Researcher: The target is a RhuM family virulence protein from Bacteroidales, or possibly one domain of it. A nanobody is modelled against a site made mostly of helices and loops.

Target: MTMKGKDINSKVRQTITMDEHGNIVIPNGEIWMGEFEIADLFGVFGHTVRTQVKKIYRDGLLHPCTAERNIRVAEGRWLDVYSLEMVIALAFRIRSQRAKRLREHVIAMLTERHERFVMLLPARAGSPC

Starting nanobody: EVQLVESGGGLVQPGGSLRLSCAASGFTFDDYEMSWVRQAPGKGLEWVATINPEGGETDYVDSVKGRFTISRDNAKKSLYLQMNSLRAEDTAVYYCARAGGSGGLFDYRGQGTLVTVSS

Here is the predicted structure of the unmutated complex.
Amino acid sequence: MTMKGKDINSKVRQTITMDEHGNIVIPNGEIWMGEFEIADLFGVFGHTVRTQVKKIYRDGLLHPCTAERNIRVAEGRWLDVYSLEMVIALAFRIRSQRAKRLREHVIAMLTERHERFVMLLPARAGSPC
Amino acid sequence: EVQLVESGGGLVQPGGSLRLSCAASGFTFDDYEMSWVRQAPGKGLEWVATINPEGGETDYVDSVKGRFTISRDNAKKSLYLQMNSLRAEDTAVYYCARAGGSGGLFDYRGQGTLVTVSS
């Protein structure tokens, strides 16, 4: 594992993955994913992810100040990561079977009753940045 | 395990046409965005074209727009590049590439097929 030891602190970010059987795995915890992690999840190239992120910002759906972070992954090494909201928005914009699987999984989670619905409606009072 | 085998290269005169094919195996072809990349003699890899997993969205490097058409047949697990109006600068080894892995164009590509455009 490339992230063990000193590379990432004890508050480890989580990522959505697809297991060896093609099932979506959404871990508990704070989900933040880099461009190439999203690209791998959706079966697309990083360019496709970047293009759709730019369109989402242009359309005003999300803002960089809330949808992106820059995190340290090792001494002197930094990674730009995207929020769960961005990953879900991308799942509805990227045309791939893997993105479709995530969309379907999210919808199924919402219909399983309320404990997960509360986590999807943060009422954050905020400045744009 | 992931295997990509390109074919259809050859010698062609300027203005001519070729159709490249790529046979895929060892993975669920329909799940992945696919690309053609090329490497001219003594140069680095250049991205040429990309097609989404379902086949409805394509993109091309400017130098080939209007001349090249990327397509895929998911039932046959095959990727294609129709190359028309070929020019000397299109001379290269052409590789089929699959998305995923570390996200680079090098992670999943075949051995390539040589296209030579010469009079």

Modeller: Every structure here is computed, and every verdict on binding is a prediction from the modelled interface, not a measurement. Numbering runs sequentially along each chain. Each mutant is compared with the template, the best design so far.

Researcher: Take Gly56Asp in CDR2 and Asp107Lys in CDR3, where neither original residue steadily touches the target. Do they tend to improve or spoil predicted binding?

Modeller: They tend to improve it, and both enter the template. Asp56 forms a salt bridge with target Arg95, while Lys107 makes no lasting contact. The bridge is a plausible explanation, though the edits come together.

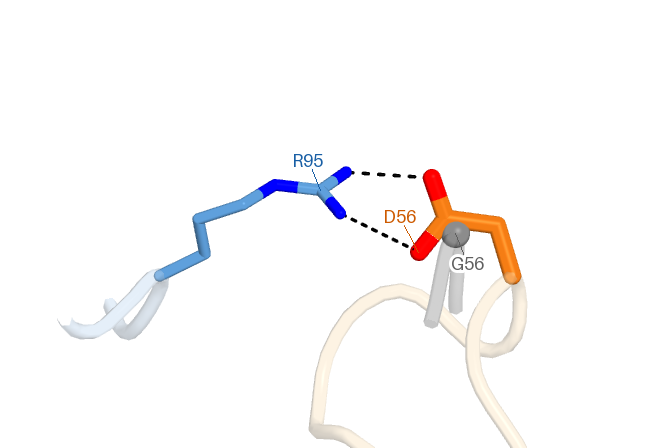
Gly56Asp beside target Arg95, with the old side chain gray, the new one orange and target residues blue. Here and below, any dashes link polar atoms that lie close in one sampled model; the text follows the consensus of the predictions, so the two can differ.

Researcher: Binder Asp31 in CDR1 rests against target Arg98 and pairs with Arg101; binder Phe106 contacts target Phe45. Is predicted binding preserved, improved or reduced after Asp31Tyr and Phe106Leu?

Modeller: Reduced, so the template stays. Tyr31 lies against target Gln97 and Arg98 but replaces the Arg101 salt bridge with a hydrogen bond. Leu106 loses touch with Phe45. Either loss could matter.

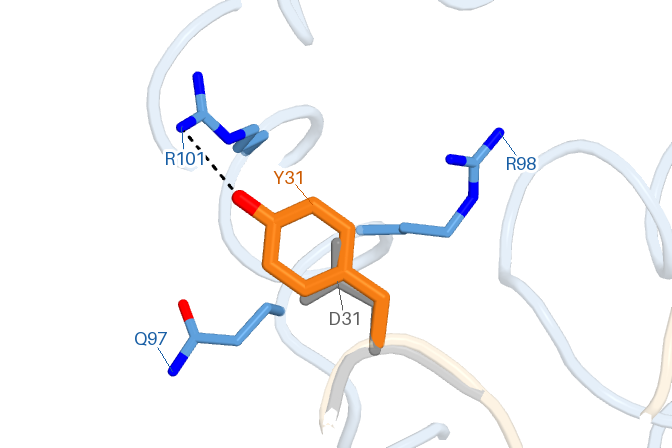
Asp31Tyr with target Gln97, Arg98 and Arg101.

Researcher: Glu54Asp shortens an acid that lies along target Arg95 and pairs with it; Phe106Tyr alters the ring against target Phe45. Claim: this mutant is predicted to bind better. Agree or disagree?

Modeller: Disagree; it's about equal, and neither edit is kept. The salt bridge and ring contact both survive, which probably explains the tolerance.

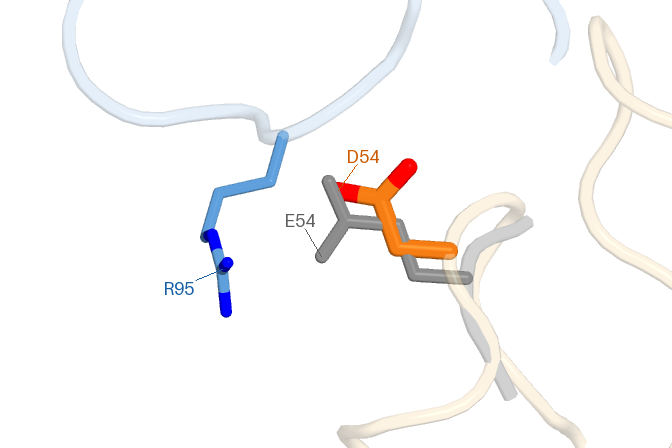
Glu54Asp beside target Arg95.

Researcher: Binder Tyr32 touches target Gly43 and Arg98, hydrogen bonding to the latter, and binder Glu57 pairs with target Arg95. Do Tyr32Phe and Glu57Thr help or spoil modelled binding?

Modeller: They seem to do neither, so the template stands. Phe32 keeps the packing without the hydrogen bond, and Thr57 only grazes Arg95. Both polar contacts look dispensable.

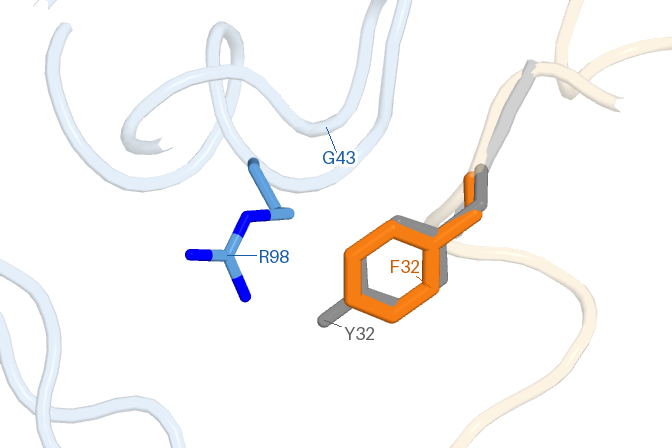
Tyr32Phe with target Gly43 and Arg98.

Researcher: Asp56Gly removes an acid paired with target Arg95, and Gly103Tyr replaces a glycine brushing target Phe36 and Asp40. Is expected binding preserved, improved or reduced?

Modeller: Reduced, and both are dropped. The bridge disappears, Tyr103 merely skims Phe36, and binder Glu33 stops packing against target Thr48. This fits a useful role for Asp56 without isolating it.

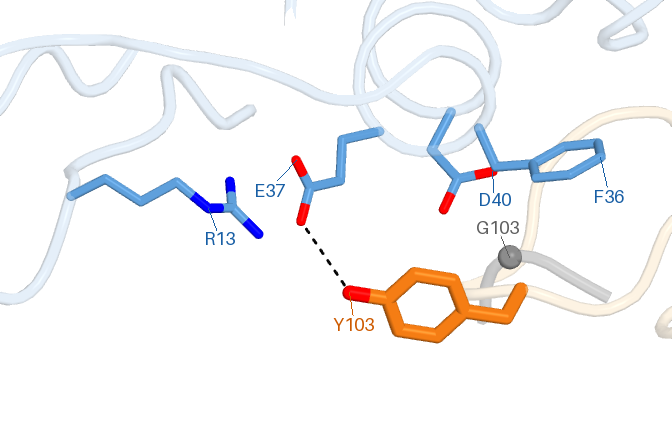
Gly103Tyr with target Arg13, Phe36, Glu37 and Asp40.

Researcher: Binder Ala99 sits against target Val44 and Phe45, while binder Ser102 grazes target Asp40. Would you agree that Ala99Thr with Ser102Phe makes a better predicted binder?

Modeller: No, it's far worse, and the template stays. There is no reliable pose to read contacts from. Larger side chains may simply not fit, particularly branched threonine in alanine's place.

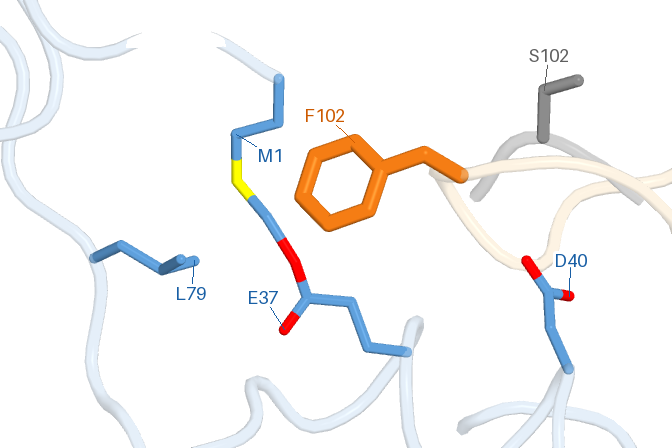
Ser102Phe with target Met1, Glu37, Asp40 and Leu79.

Researcher: Asp31Tyr again replaces the acid at target Arg98 and Arg101, now with Ala99Met at target Val44 and Phe45. Does this tend to improve or spoil predicted binding?

Modeller: It spoils it badly, so neither is kept. Again the nanobody cannot be placed with confidence. The earlier Tyr31 mutant retains a pose, so crowding at position 99 is a reasonable suspicion.

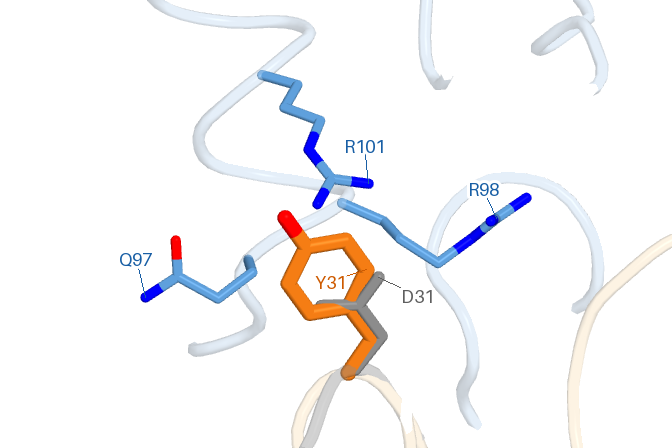
Asp31Tyr laid onto the earlier design's pose, with target Gln97, Arg98 and Arg101.

Researcher: Binder Ser102 and Gly103 both lightly touch target Asp40, and Gly103 also brushes target Phe36. Following Ser102Gly and Gly103Glu, is computed binding preserved, improved or reduced?

Modeller: Improved, and this becomes the template. The Gly102 backbone hydrogen bonds to Asp40, and Glu103 settles against Phe36. Glycine's flexibility may help the loop fit, while glutamate's methylene groups offer the ring a surface.

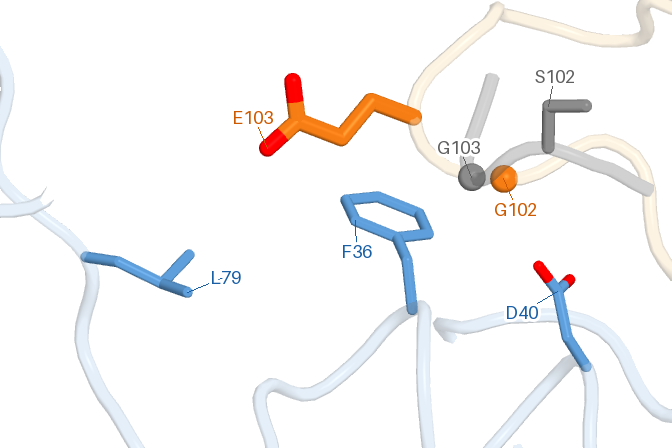
Ser102Gly and Gly103Glu with target Phe36, Asp40 and Leu79.

Researcher: Glu57Asp shortens an acid paired with target Arg95, and Gly104Asp changes a residue with no steady partner. Claim: predicted binding beats the template's. Agree or disagree?

Modeller: Agree, and both carry forward. Neither aspartate steadily contacts the target, while binder Leu105 takes over from Phe106 against target Phe45. CDR3 may shift, but the contacts don't clearly explain the gain.

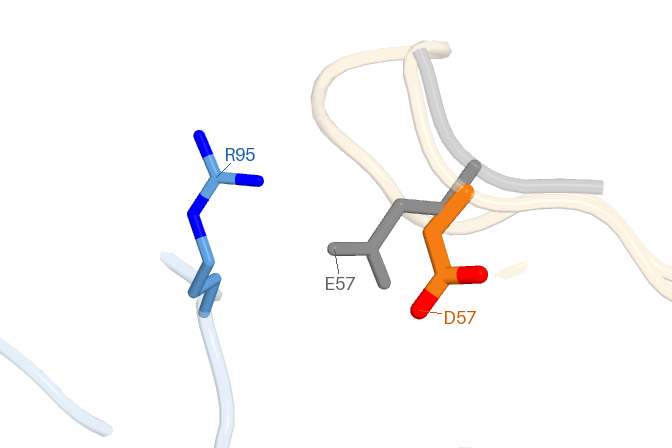
Glu57Asp beside target Arg95.

Researcher: Asp31Glu lengthens the acid at target Arg98 and Arg101, and Gly101Met replaces a glycine just touching target Asp40. Do they improve or spoil modelled binding?

Modeller: They spoil it severely and are dropped. Yet Glu31 bridges to both arginines, and the Met101 backbone hydrogen bonds to Asp40. These contacts don't explain the loss; perhaps the loop is strained without glycine.

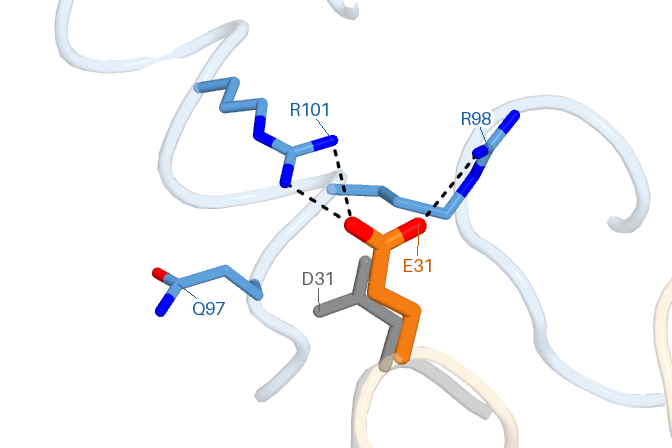
Asp31Glu with target Gln97, Arg98 and Arg101.

Researcher: Binder Glu54 pairs with target Arg95, and binder Glu103 leans on target Phe36. Do Glu54Asp and Glu103Arg preserve, improve or reduce predicted binding?

Modeller: They preserve it, and the template is unchanged. Asp54 scarcely reaches Arg95, while Arg103 still lies against Phe36. A long, flexible chain may matter more than charge at 103.

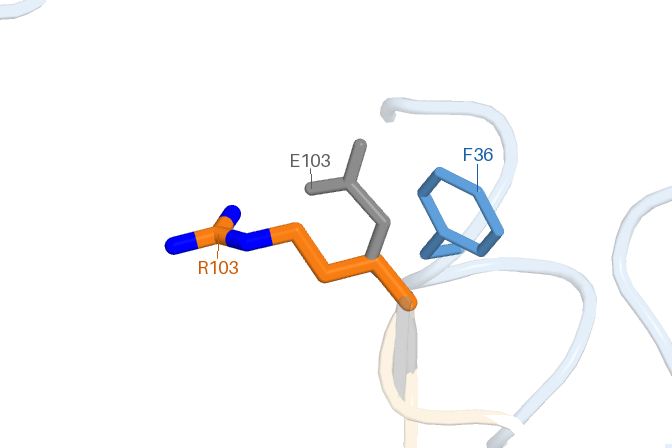
Glu103Arg beside target Phe36.

Researcher: Gly102Ser and Glu103Tyr change the residues bonded to target Asp40 and resting on target Phe36, respectively. Suppose I claim better predicted binding?

Modeller: I disagree; it's worse, so the template holds. Ser102 hydrogen bonds to Asp40, but the backbone bond is gone, and Tyr103 still meets Phe36. Lost flexibility or the bulkier ring could be responsible.

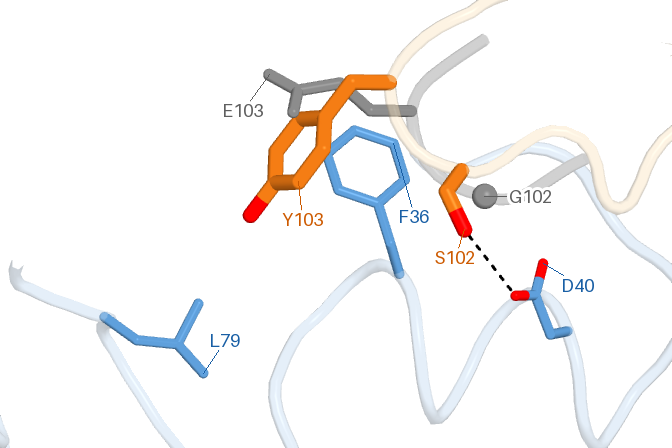
Gly102Ser and Glu103Tyr with target Phe36, Asp40 and Leu79.

Researcher: Gly101Lys replaces the glycine grazing target Asp40, and Glu103Asp shortens the chain on target Phe36. Does that tend to help or spoil computed binding?

Modeller: It spoils it greatly, and neither is kept. Lys101 packs against Asp40 and bonds to it through the backbone, and Asp103 stays on Phe36. However, binder Thr50 loses target Phe45, and binder Glu54 loses its bridge to target Arg95. The edits may displace the nanobody enough to loosen CDR2.

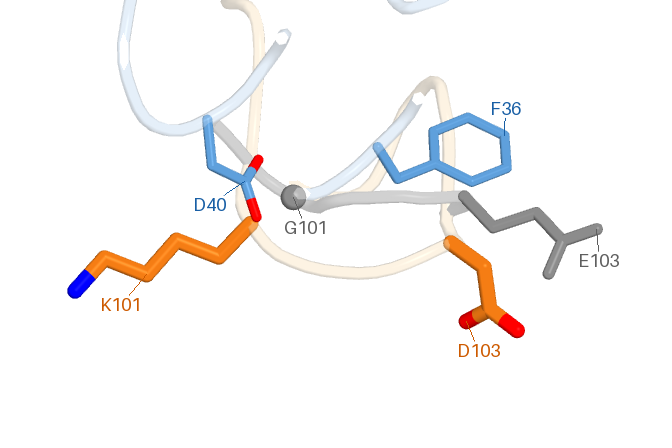
Glu103Asp and Gly101Lys with target Phe36 and Asp40.

Researcher: Asp31Ile removes the acid at target Arg98 and Arg101, and Ala97Tyr enlarges a binder residue barely reaching target Phe45. Is predicted binding preserved, improved or reduced?

Modeller: Sharply reduced, so the template remains. Ile31 only skims target Phe42, Gly43, Gln97 and Arg98. Binder Tyr97 packs against Phe45, but the same Thr50 and Glu54 contacts vanish. Lost charge pairing and added bulk may both contribute.

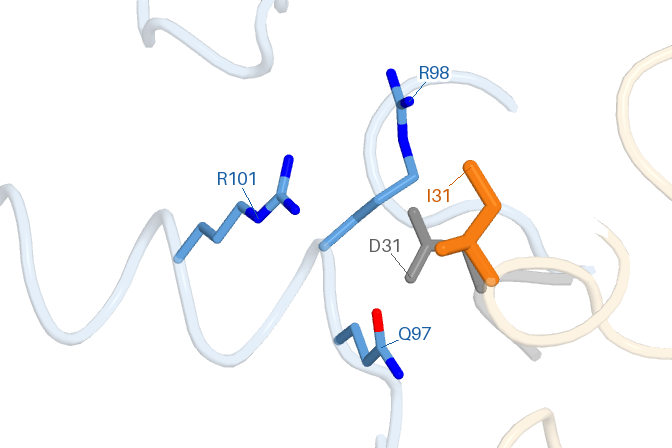
Asp31Ile with target Gln97, Arg98 and Arg101.

Researcher: Binder Pro53 touches target Ser96, and binder Leu105 touches target Phe45. Claim: Pro53Gly with Leu105Pro is predicted to bind better. Agree or disagree?

Modeller: Agree, and both join the template. Gly53 gives up its contact, while Pro105 stays against Phe45. The contacts offer no clear reason, though a freer CDR2 or stiffer CDR3 might help.

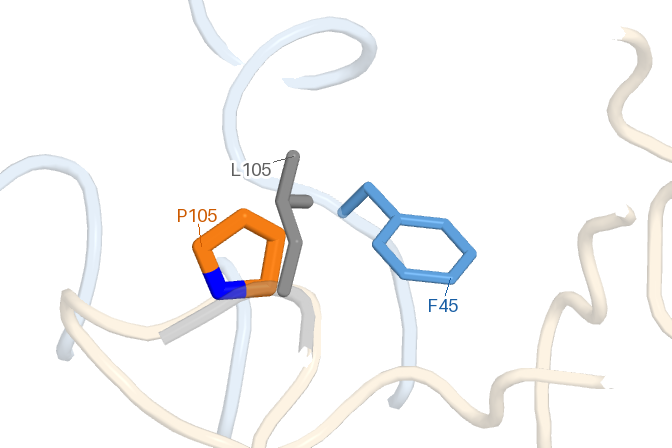
Leu105Pro beside target Phe45.

Researcher: Which design is best overall?

Modeller: That last mutant, carrying Pro53Gly, Gly56Asp, Glu57Asp, Ser102Gly, Gly103Glu, Gly104Asp, Leu105Pro and Asp107Lys. It is predicted to bind far better than the start, with a confidently modelled interface.

Its sequence: EVQLVESGGGLVQPGGSLRLSCAASGFTFDDYEMSWVRQAPGKGLEWVATINGEGDDTDYVDSVKGRFTISRDNAKKSLYLQMNSLRAEDTAVYYCARAGGGEDPFKYRGQGTLVTVSS

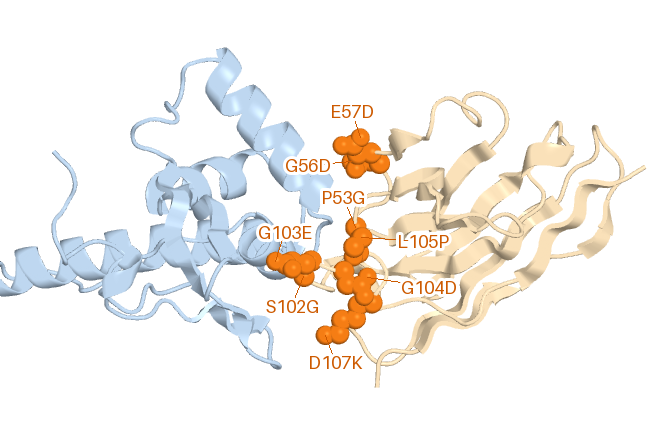
The final complex, with the target pale blue, the binder pale orange and side chains that differ from the start as orange spheres.

Researcher: What does this target want from a binder?

Modeller: The predictions favor compact side chains around target Phe45, supplied by binder Ser35, Thr50, Ala99 and Pro105. Binder Glu33, never edited, hydrogen bonds to target Thr48 and the backbone of Gly43 and Phe45. Beside it, binder position 32 accepts either tyrosine or phenylalanine.

They also favor acids facing the target's arginines: binder Asp31 at Arg101, and Glu54 and Asp56 at Arg95. Near target Asp40 and Phe36, they favor glycines at binder positions 101 and 102, followed by a long, flexible side chain. Glu103 also pairs with target Arg77 in the final model.

Because the edits come in pairs, individual roles remain inferences. Still, the predictions argue against removing the binder's charge at 31 or adding bulk at 97, 99, 101 or 102, even where a larger residue gains a contact.